Scientist: The target is a bacterial YafQ family toxin from a type II toxin-antitoxin system: MGGKDAEKIKDVIRKLINEEKLDERYKDHPLRGDYKGCRDCHIESDWILLYRIYENQIQFLRTGTHSDLFR

The starting antibody Fv, numbered sequentially along each chain, is: VH: EVQLVESGPALVKPTQTLTLTCSFSGFSLSNKLVYFSWIRQPPGKALEWLALIIGGKQFKYITYSSSLKTRLTISKDTSKSQVVLTMTNMDPVDTATYYCARPENDLPIFLFENVLWGRGTLVTVSS VL: QPVLTQPPSASGTPGQRVTISCSGSSSNTISGFVSWYQQVPGTAPKLLIYGGTSRASGVPDRFSGSKSATSASLAISGLQSEDEADYYCAAEYFSDTILVVFGGGTKLTVL

This is the structural model for those sequences.
Amino acid sequence: MGGKDAEKIKDVIRKLINEEKLDERYKDHPLRGDYKGCRDCHIESDWILLYRIYENQIQFLRTGTHSDLFR
Amino acid sequence: EVQLVESGPALVKPTQTLTLTCSFSGFSLSNKLVYFSWIRQPPGKALEWLALIIGGKQFKYITYSSSLKTRLTISKDTSKSQVVLTMTNMDPVDTATYYCARPENDLPIFLFENVLWGRGTLVTVSS
Amino acid sequence: QPVLTQPPSASGTPGQRVTISCSGSSSNTISGFVSWYQQVPGTAPKLLIYGGTSRASGVPDRFSGSKSATSASLAISGLQSEDEADYYCAAEYFSDTILVVFGGGTKLTVL
């Protein structure tokens, strides 16, 4: 399946840029282990964005379904 | 009244690094995002998007054209209301008019009532 | 890499309606937020349509946009000689980052 609708990603970017909390529906939370320092955000129920903020830059690291990213 | 002004060299030799600056006049960035794209257009050819920066008071998001990302750096100068584009290893095929552009308002991501473009600056790459 | 395809040219006579298409590939579906730009030779582009269907400030209502999942169209009704220009669509895509893509442009001739 190709890329996701960029509008939800832009909404996440806008909120992070403005230092606002992401809506509860995104289930935004920190990660542990190999992805320590990164966060998991659910763009859609089956579409996950792994991201971090590093040196004040929002960086997208990976995207995909839960099985794609975690097994 | 509201203007974006691109500045930089008109002539660059092959292999040199190009630095372009986009400056604003006629409005304040108080409570507005640094939200800019760079676009270029070779003579007689199509528009080509190069880079995007969205920056708030502290955090920023940056993205680049896939084919050019290893040659491009976009940054903001927080004190000067300027956006800077650097492009390394210039080649004659990079001869183009370079534009900066931004939405007029920092509305939600779907609602740009207008987009402001600079006049563009022609950069010629020749030995 | 995403590609937006436009016809290289279009033409019409004054008073007619002309449409210009913009197509993405099946693997690079167009976002619902396609923009259209007019460029008179020697000048910077001007936004006509944003969000696929909304007119930018100051754009006459004879310019209209429509969209689907894989394509968009710009329509110009009541064609006028000053509409002779190049027209570009642009869209945003997301894969692992946001990318912006312009179509190849359409040269509109008013006969």

What does the site look like?

Colleague: It combines helical target residues I9, I13 and I17 with strand residues I58 and F60, a hydrophobic surface bordered by charged E7, K10 and E19. Heavy-chain F59 and Y61 and light-chain F94 bring aromatic rings to it. All structures and outcomes here are computed, with no measurements behind them. Each trial is compared with the best design so far, the reference.

Scientist: Does the heavy-chain I54L+Y61E variant hold onto the target as well as before?

Colleague: No, it is predicted to hold far less well. In the reference, heavy-chain I54 meets target I17, and Y61 covers target I13, I58 and F60. The variant has no reliable placement. Burying a charge in that patch is a plausible cause, though neither swap is isolated.

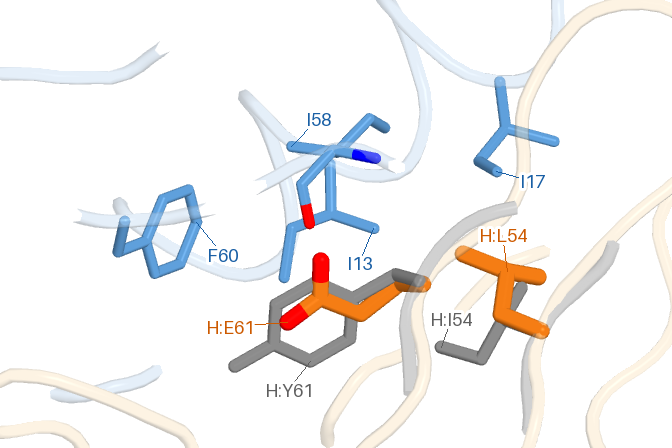
Heavy-chain I54L+Y61E is overlaid on the earlier pose, with old side chains gray, new ones orange, and target I13, I17, I58 and F60 blue. In every panel, a dashed line is a polar contact in that particular model; only those that persist from model to model count as bonds in the text.

Scientist: Should heavy-chain G56W with light-chain I98W keep, gain or lose binding?

Colleague: It is likely to lose a great deal. The glycine grazes target I17, and the isoleucine rests against target I9 and K10. Tryptophans may be too bulky here, but the variant's position is too uncertain to tell.

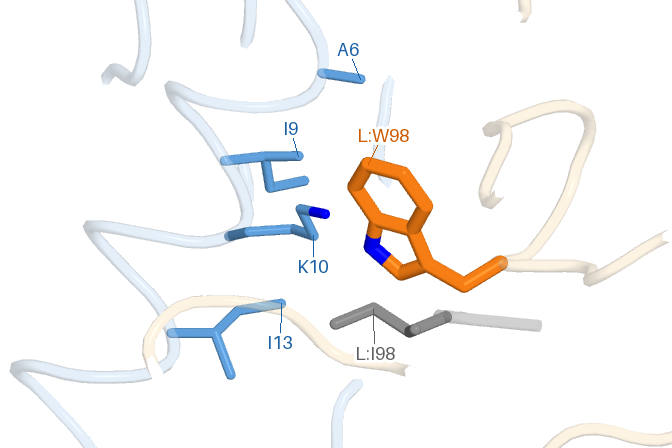
Light-chain I98W is shown with target A6, I9, K10 and I13.

Scientist: Does heavy-chain L33I with light-chain T97D improve complementarity?

Colleague: Yes, predicted binding improves, and this becomes the reference. Heavy-chain 33 still meets target I17, and light-chain 97 still only brushes target F60. An unfavorable approach between light-chain E92 and target E7 disappears, but the swapped residues' own contacts don't explain the gain.

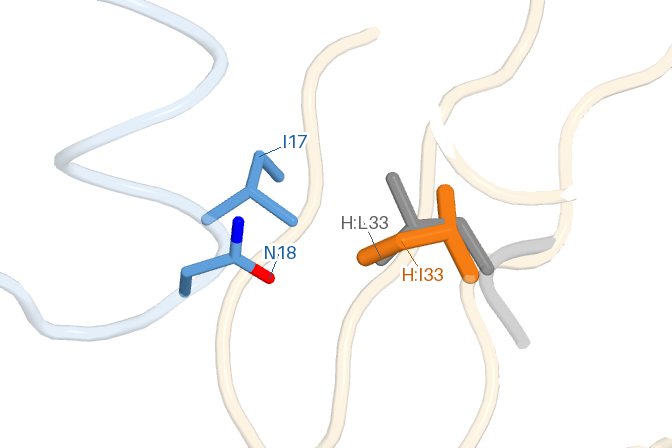
Heavy-chain L33I is shown with target I17 and N18.

Scientist: Is heavy-chain G55T with light-chain F94E likely to harm binding?

Colleague: Yes, likely harmful. The CDR-L3 phenylalanine nestles among target I9, W47, F60 and T63, whereas glutamate reaches only target A6. Heavy-chain 55 stays marginal to target I17, so the vacated hydrophobic pocket is the likelier cause.

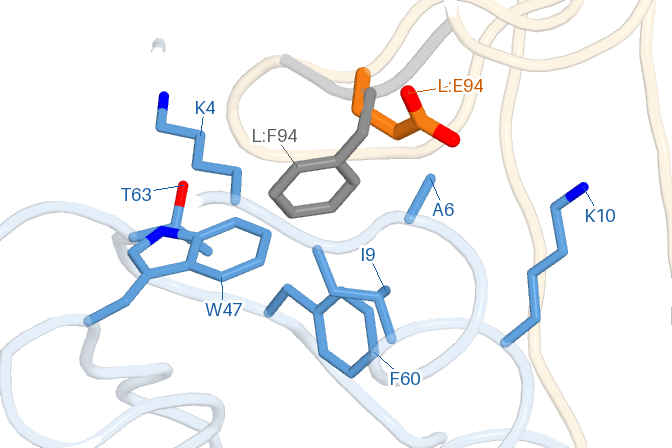
Light-chain F94E is shown with target A6, I9, W47, F60 and T63.

Scientist: Does heavy-chain K60Y+L107Y reduce affinity?

Colleague: No, it raises predicted affinity, and both swaps carry forward. Heavy-chain Y60 keeps the backbone hydrogen bonds to target N56 and I58, and lies against N56 as well as Q57. Heavy-chain 107 goes from skimming target N18 to leaning on target R14, while heavy-chain I33 picks up N18. The broader rings may both contribute.

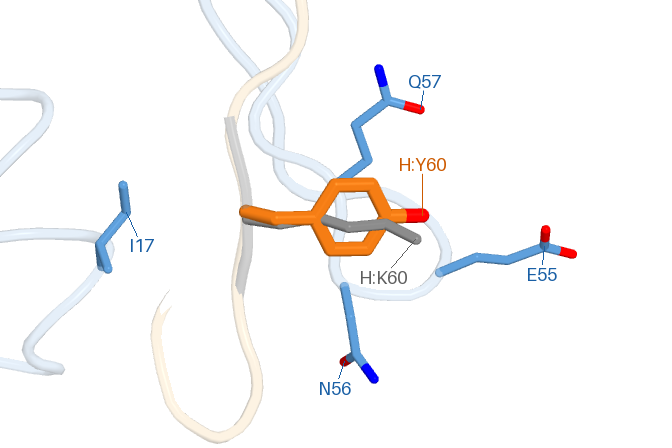
Heavy-chain K60Y is shown with target N56 and Q57.

Scientist: Does heavy-chain I33V+Q58R+I109A hold on as well as the reference?

Colleague: Yes, about as well in the prediction, so the reference stays. Valine keeps target I17 but loses N18, while arginine trades a hydrogen bond to target N56 for a salt bridge with E19. Alanine preserves the backbone bond to target K10, which also gains a bond from heavy-chain Y107. Gains and losses may cancel.

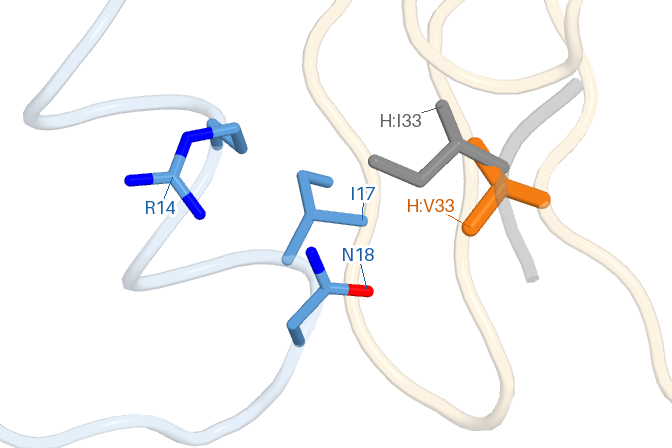
Heavy-chain I33V is shown with target R14, I17 and N18.

Scientist: Is heavy-chain Q58K+I109G expected to keep, gain or lose binding?

Colleague: Likely to keep it, without displacing the reference. Lysine touches target N56 in place of hydrogen bonding to it. Glycine still bonds to target K10 through its backbone, suggesting that the side chain at heavy-chain 109 matters little.

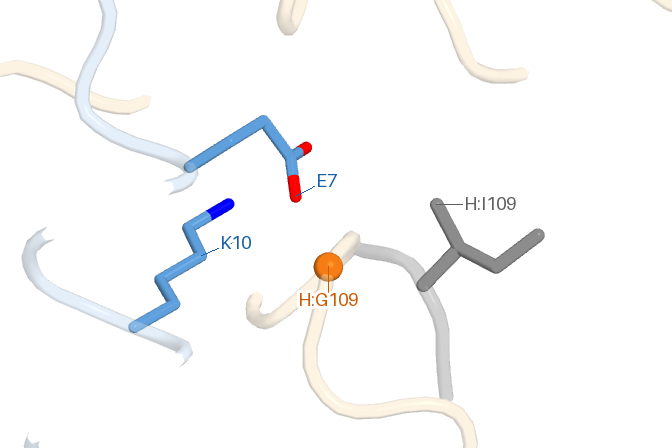
Heavy-chain I109G is shown with target E7 and K10.

Scientist: Does heavy-chain G56A with light-chain F94L improve the fit?

Colleague: No, modelled binding worsens. Alanine, like glycine, hardly reaches target I17. Leucine retains target I9 and W47 but loses F60 and T63, and light-chain D96 loses a hydrogen bond to T63. Hydrophobicity without the ring's reach seems insufficient, although alanine may share the blame.

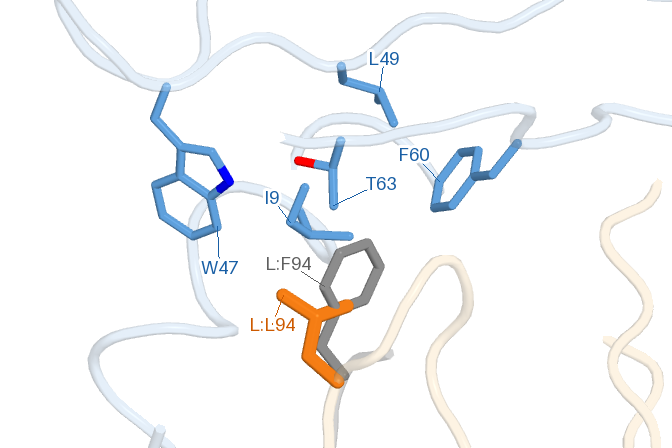
Light-chain F94L is shown with target I9, W47, F60 and T63.

Scientist: Is heavy-chain G56K+F59L+Y61M likely to be harmful?

Colleague: Yes, likely very harmful. Leucine gives up phenylalanine's contacts with target E19 and I53 while gaining I58; methionine loses tyrosine's contact with I58. Lysine only skirts target I17 and N18. Light-chain F94 also loses target F60 and T63, suggesting a disturbance across the interface.

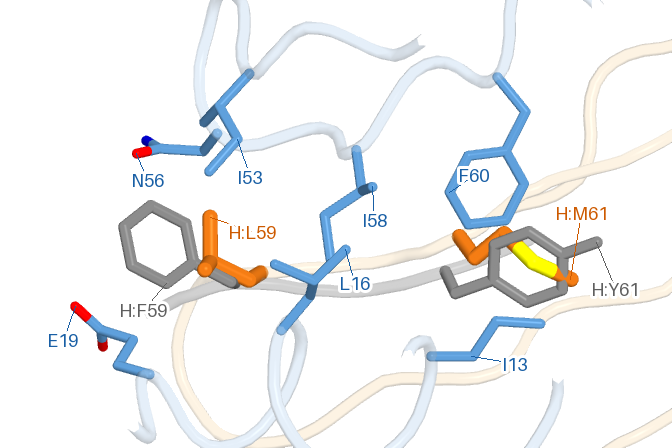
Heavy-chain F59L+Y61M is shown with target I13, E19, I53, I58 and F60.

Scientist: Does heavy-chain F59R with light-chain F94P reduce affinity?

Colleague: Yes, predicted affinity falls sharply. Arginine retains target E19 and I53, loses N56, meets I17 and bonds to the backbone of L16. Proline keeps target W47 but exchanges I9, F60 and T63 for K4 and A6. Poor filling of that pocket probably contributes again.

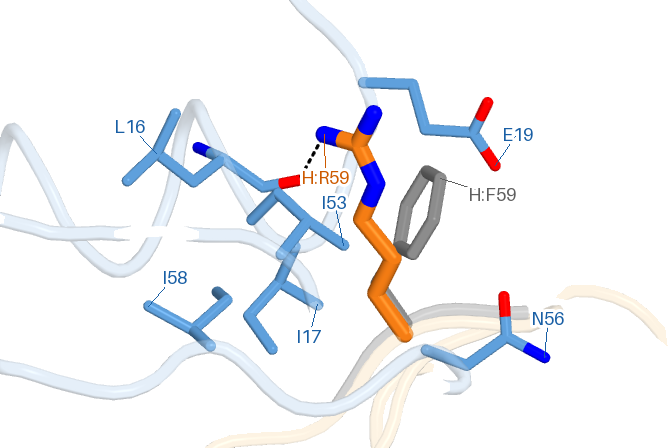
Heavy-chain F59R is shown with target L16, I17, E19 and I53.

Scientist: Does heavy-chain I33Q+Q58D still hold on as well?

Colleague: No, it is expected to hold less well. Glutamine loses isoleucine's close fit against target I17 and N18. Aspartate has a backbone bond to target N56 but brings negative charge near target E19. Lost hydrophobic contact and repulsion could both hurt.

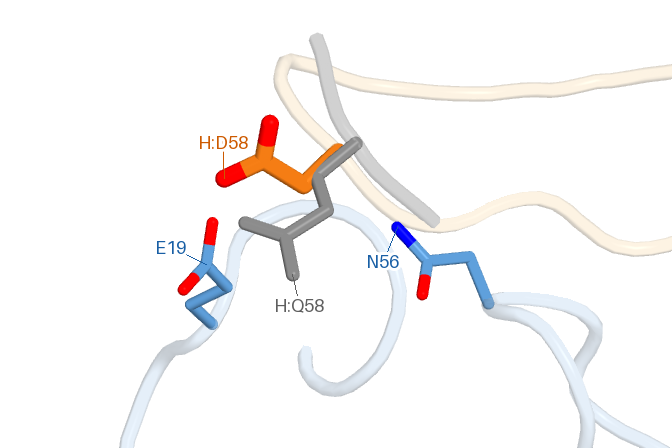
Heavy-chain Q58D is shown with target E19 and N56.

Scientist: Should heavy-chain Y35E+G55S with light-chain I98L keep, gain or lose binding?

Colleague: Likely to gain, and all three swaps enter the reference. Leucine keeps target K10 and shifts from I9 to I13, perhaps suiting the helix better. Heavy-chain 35 loses a glancing contact with target R14, and 55 remains peripheral to target I17. Light-chain E92 settles against target K10 but again nears E7, so the contacts give no single explanation.

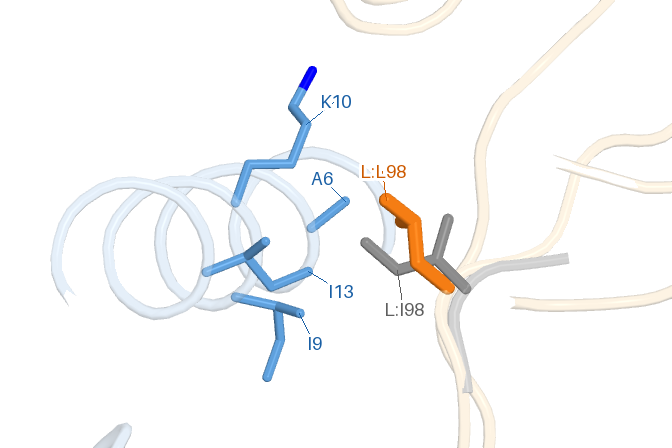
Light-chain I98L is shown with target I9, K10 and I13.

Scientist: Does heavy-chain Y60L with light-chain S95D improve complementarity?

Colleague: No, computed binding worsens. Leucine preserves the backbone pairing and the contact with target Q57, but no longer lies against N56. Aspartate loses serine's backbone hydrogen bond to target T63. Either loss could matter.

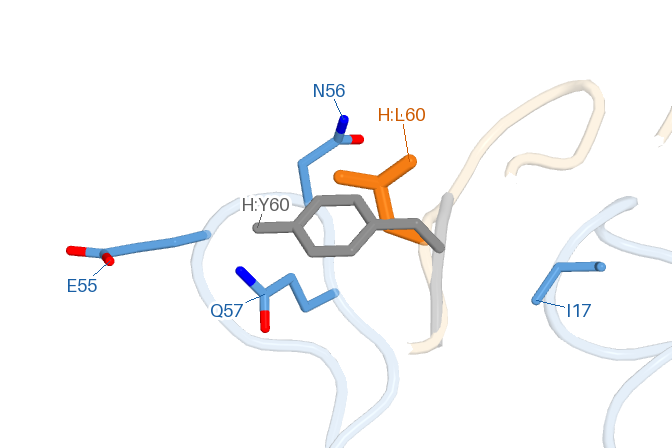
Heavy-chain Y60L is shown with target N56 and Q57.

Scientist: Is heavy-chain Y61F+F110M with light-chain F33W likely to harm binding?

Colleague: No, likely neutral, and the reference stands. Phenylalanine covers target I13, I58 and F60 as tyrosine does, suggesting the hydroxyl is dispensable. Heavy-chain 110 stays at the fringe. Tryptophan adds a hydrogen bond to target E7, while light-chain L98 loses target K10.

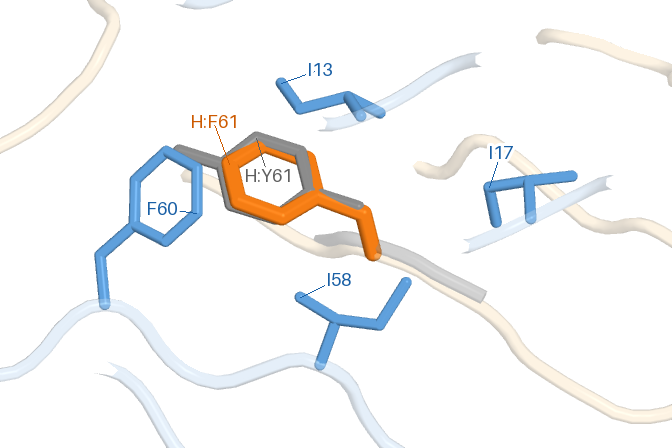
Heavy-chain Y61F is shown with target I13, I58 and F60.

Scientist: Does heavy-chain Q58R+F59I reduce affinity?

Colleague: No, predicted affinity stays about level, leaving the reference unchanged. Glutamine's hydrogen bond, now to target E19, gives way to a salt bridge there and a bond to target N56. Isoleucine retains target E19, I53, N56 and I58 and adds I17, so this ring appears replaceable, at least beside arginine.

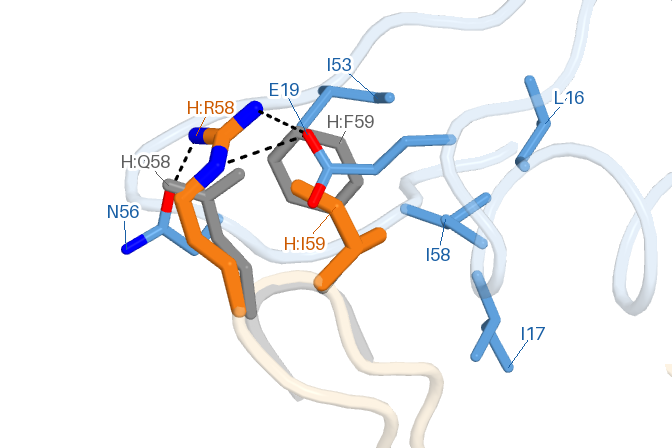
Heavy-chain Q58R+F59I is shown with target I17, E19, I53, N56 and I58.

Scientist: Does heavy-chain G56L+Y60W hold on as well as before?

Colleague: No, its predicted hold is far weaker. No dependable bound arrangement emerges to compare with glycine's light touch on target I17 or tyrosine's pairing with target N56 and I58. Crowding at heavy-chain 56 is plausible, but tryptophan could also interfere.

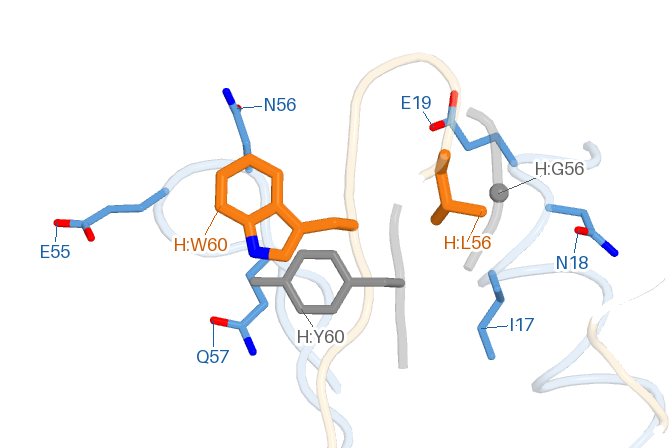
Heavy-chain G56L+Y60W is shown with target I17, N18, N56 and Q57.

Scientist: Is heavy-chain Y61I with light-chain N28A+F94L expected to keep, gain or lose binding?

Colleague: Likely to lose binding. Isoleucine exchanges target I13 for I17, and alanine removes a hydrogen bond to the backbone of target G2. Leucine retains only target I9 from phenylalanine's pocket, echoing the earlier F94L trial without isolating the cause.

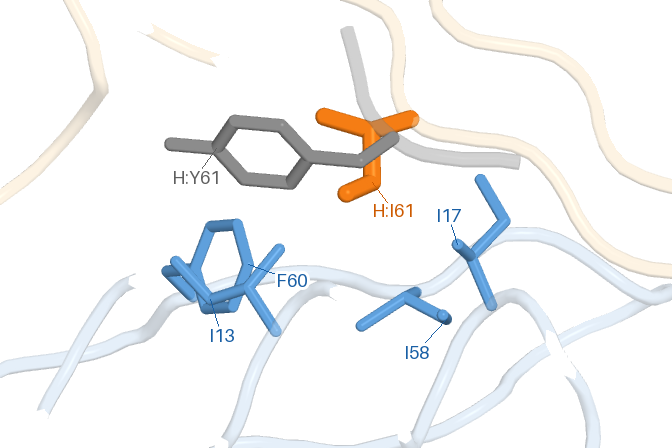
Heavy-chain Y61I is shown with target I13, I17, I58 and F60.

Scientist: Which design comes out best overall?

Colleague: The one carrying heavy-chain L33I+Y35E+G55S+K60Y+L107Y and light-chain T97D+I98L. Its interface is confidently modelled, and it is predicted to bind far better than the start: VH: EVQLVESGPALVKPTQTLTLTCSFSGFSLSNKIVEFSWIRQPPGKALEWLALIISGKQFYYITYSSSLKTRLTISKDTSKSQVVLTMTNMDPVDTATYYCARPENDYPIFLFENVLWGRGTLVTVSS VL: QPVLTQPPSASGTPGQRVTISCSGSSSNTISGFVSWYQQVPGTAPKLLIYGGTSRASGVPDRFSGSKSATSASLAISGLQSEDEADYYCAAEYFSDDLLVVFGGGTKLTVL

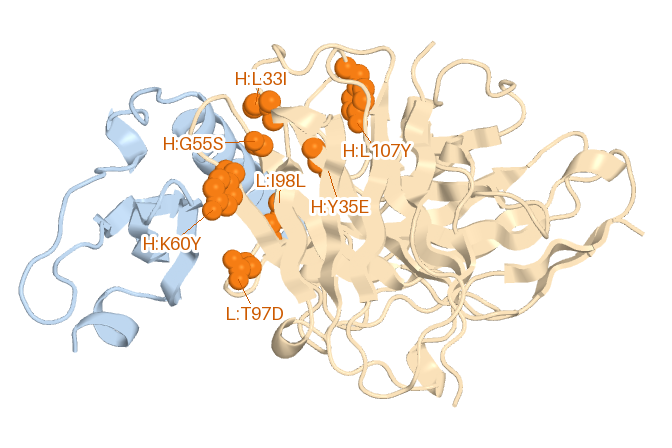
The final complex shows the target in pale blue, the binder in pale orange, and side chains differing from the start as orange spheres.

Scientist: What does this target want from a binder?

Colleague: The predictions favor aromatic rings on its hydrophobic surface: light-chain F94 against target I9, W47, F60 and T63, and tyrosine or phenylalanine at heavy-chain 61 over target I13, I58 and F60. Around these, they favor branched hydrophobic residues at heavy-chain 33 and light-chain 98, with phenylalanine or possibly isoleucine at heavy-chain 59.

They also favor backbone pairing from heavy-chain Y60 to target N56 and I58, hydrogen bonds from light-chain S95 and D96 to target T63, and a neutral polar or positive residue at heavy-chain 58, near target E19.

They disfavor acids at heavy-chain 58 or 61, replacing light-chain F94, and enlarging heavy-chain G56. Because every trial combines swaps, each of these preferences remains an inference.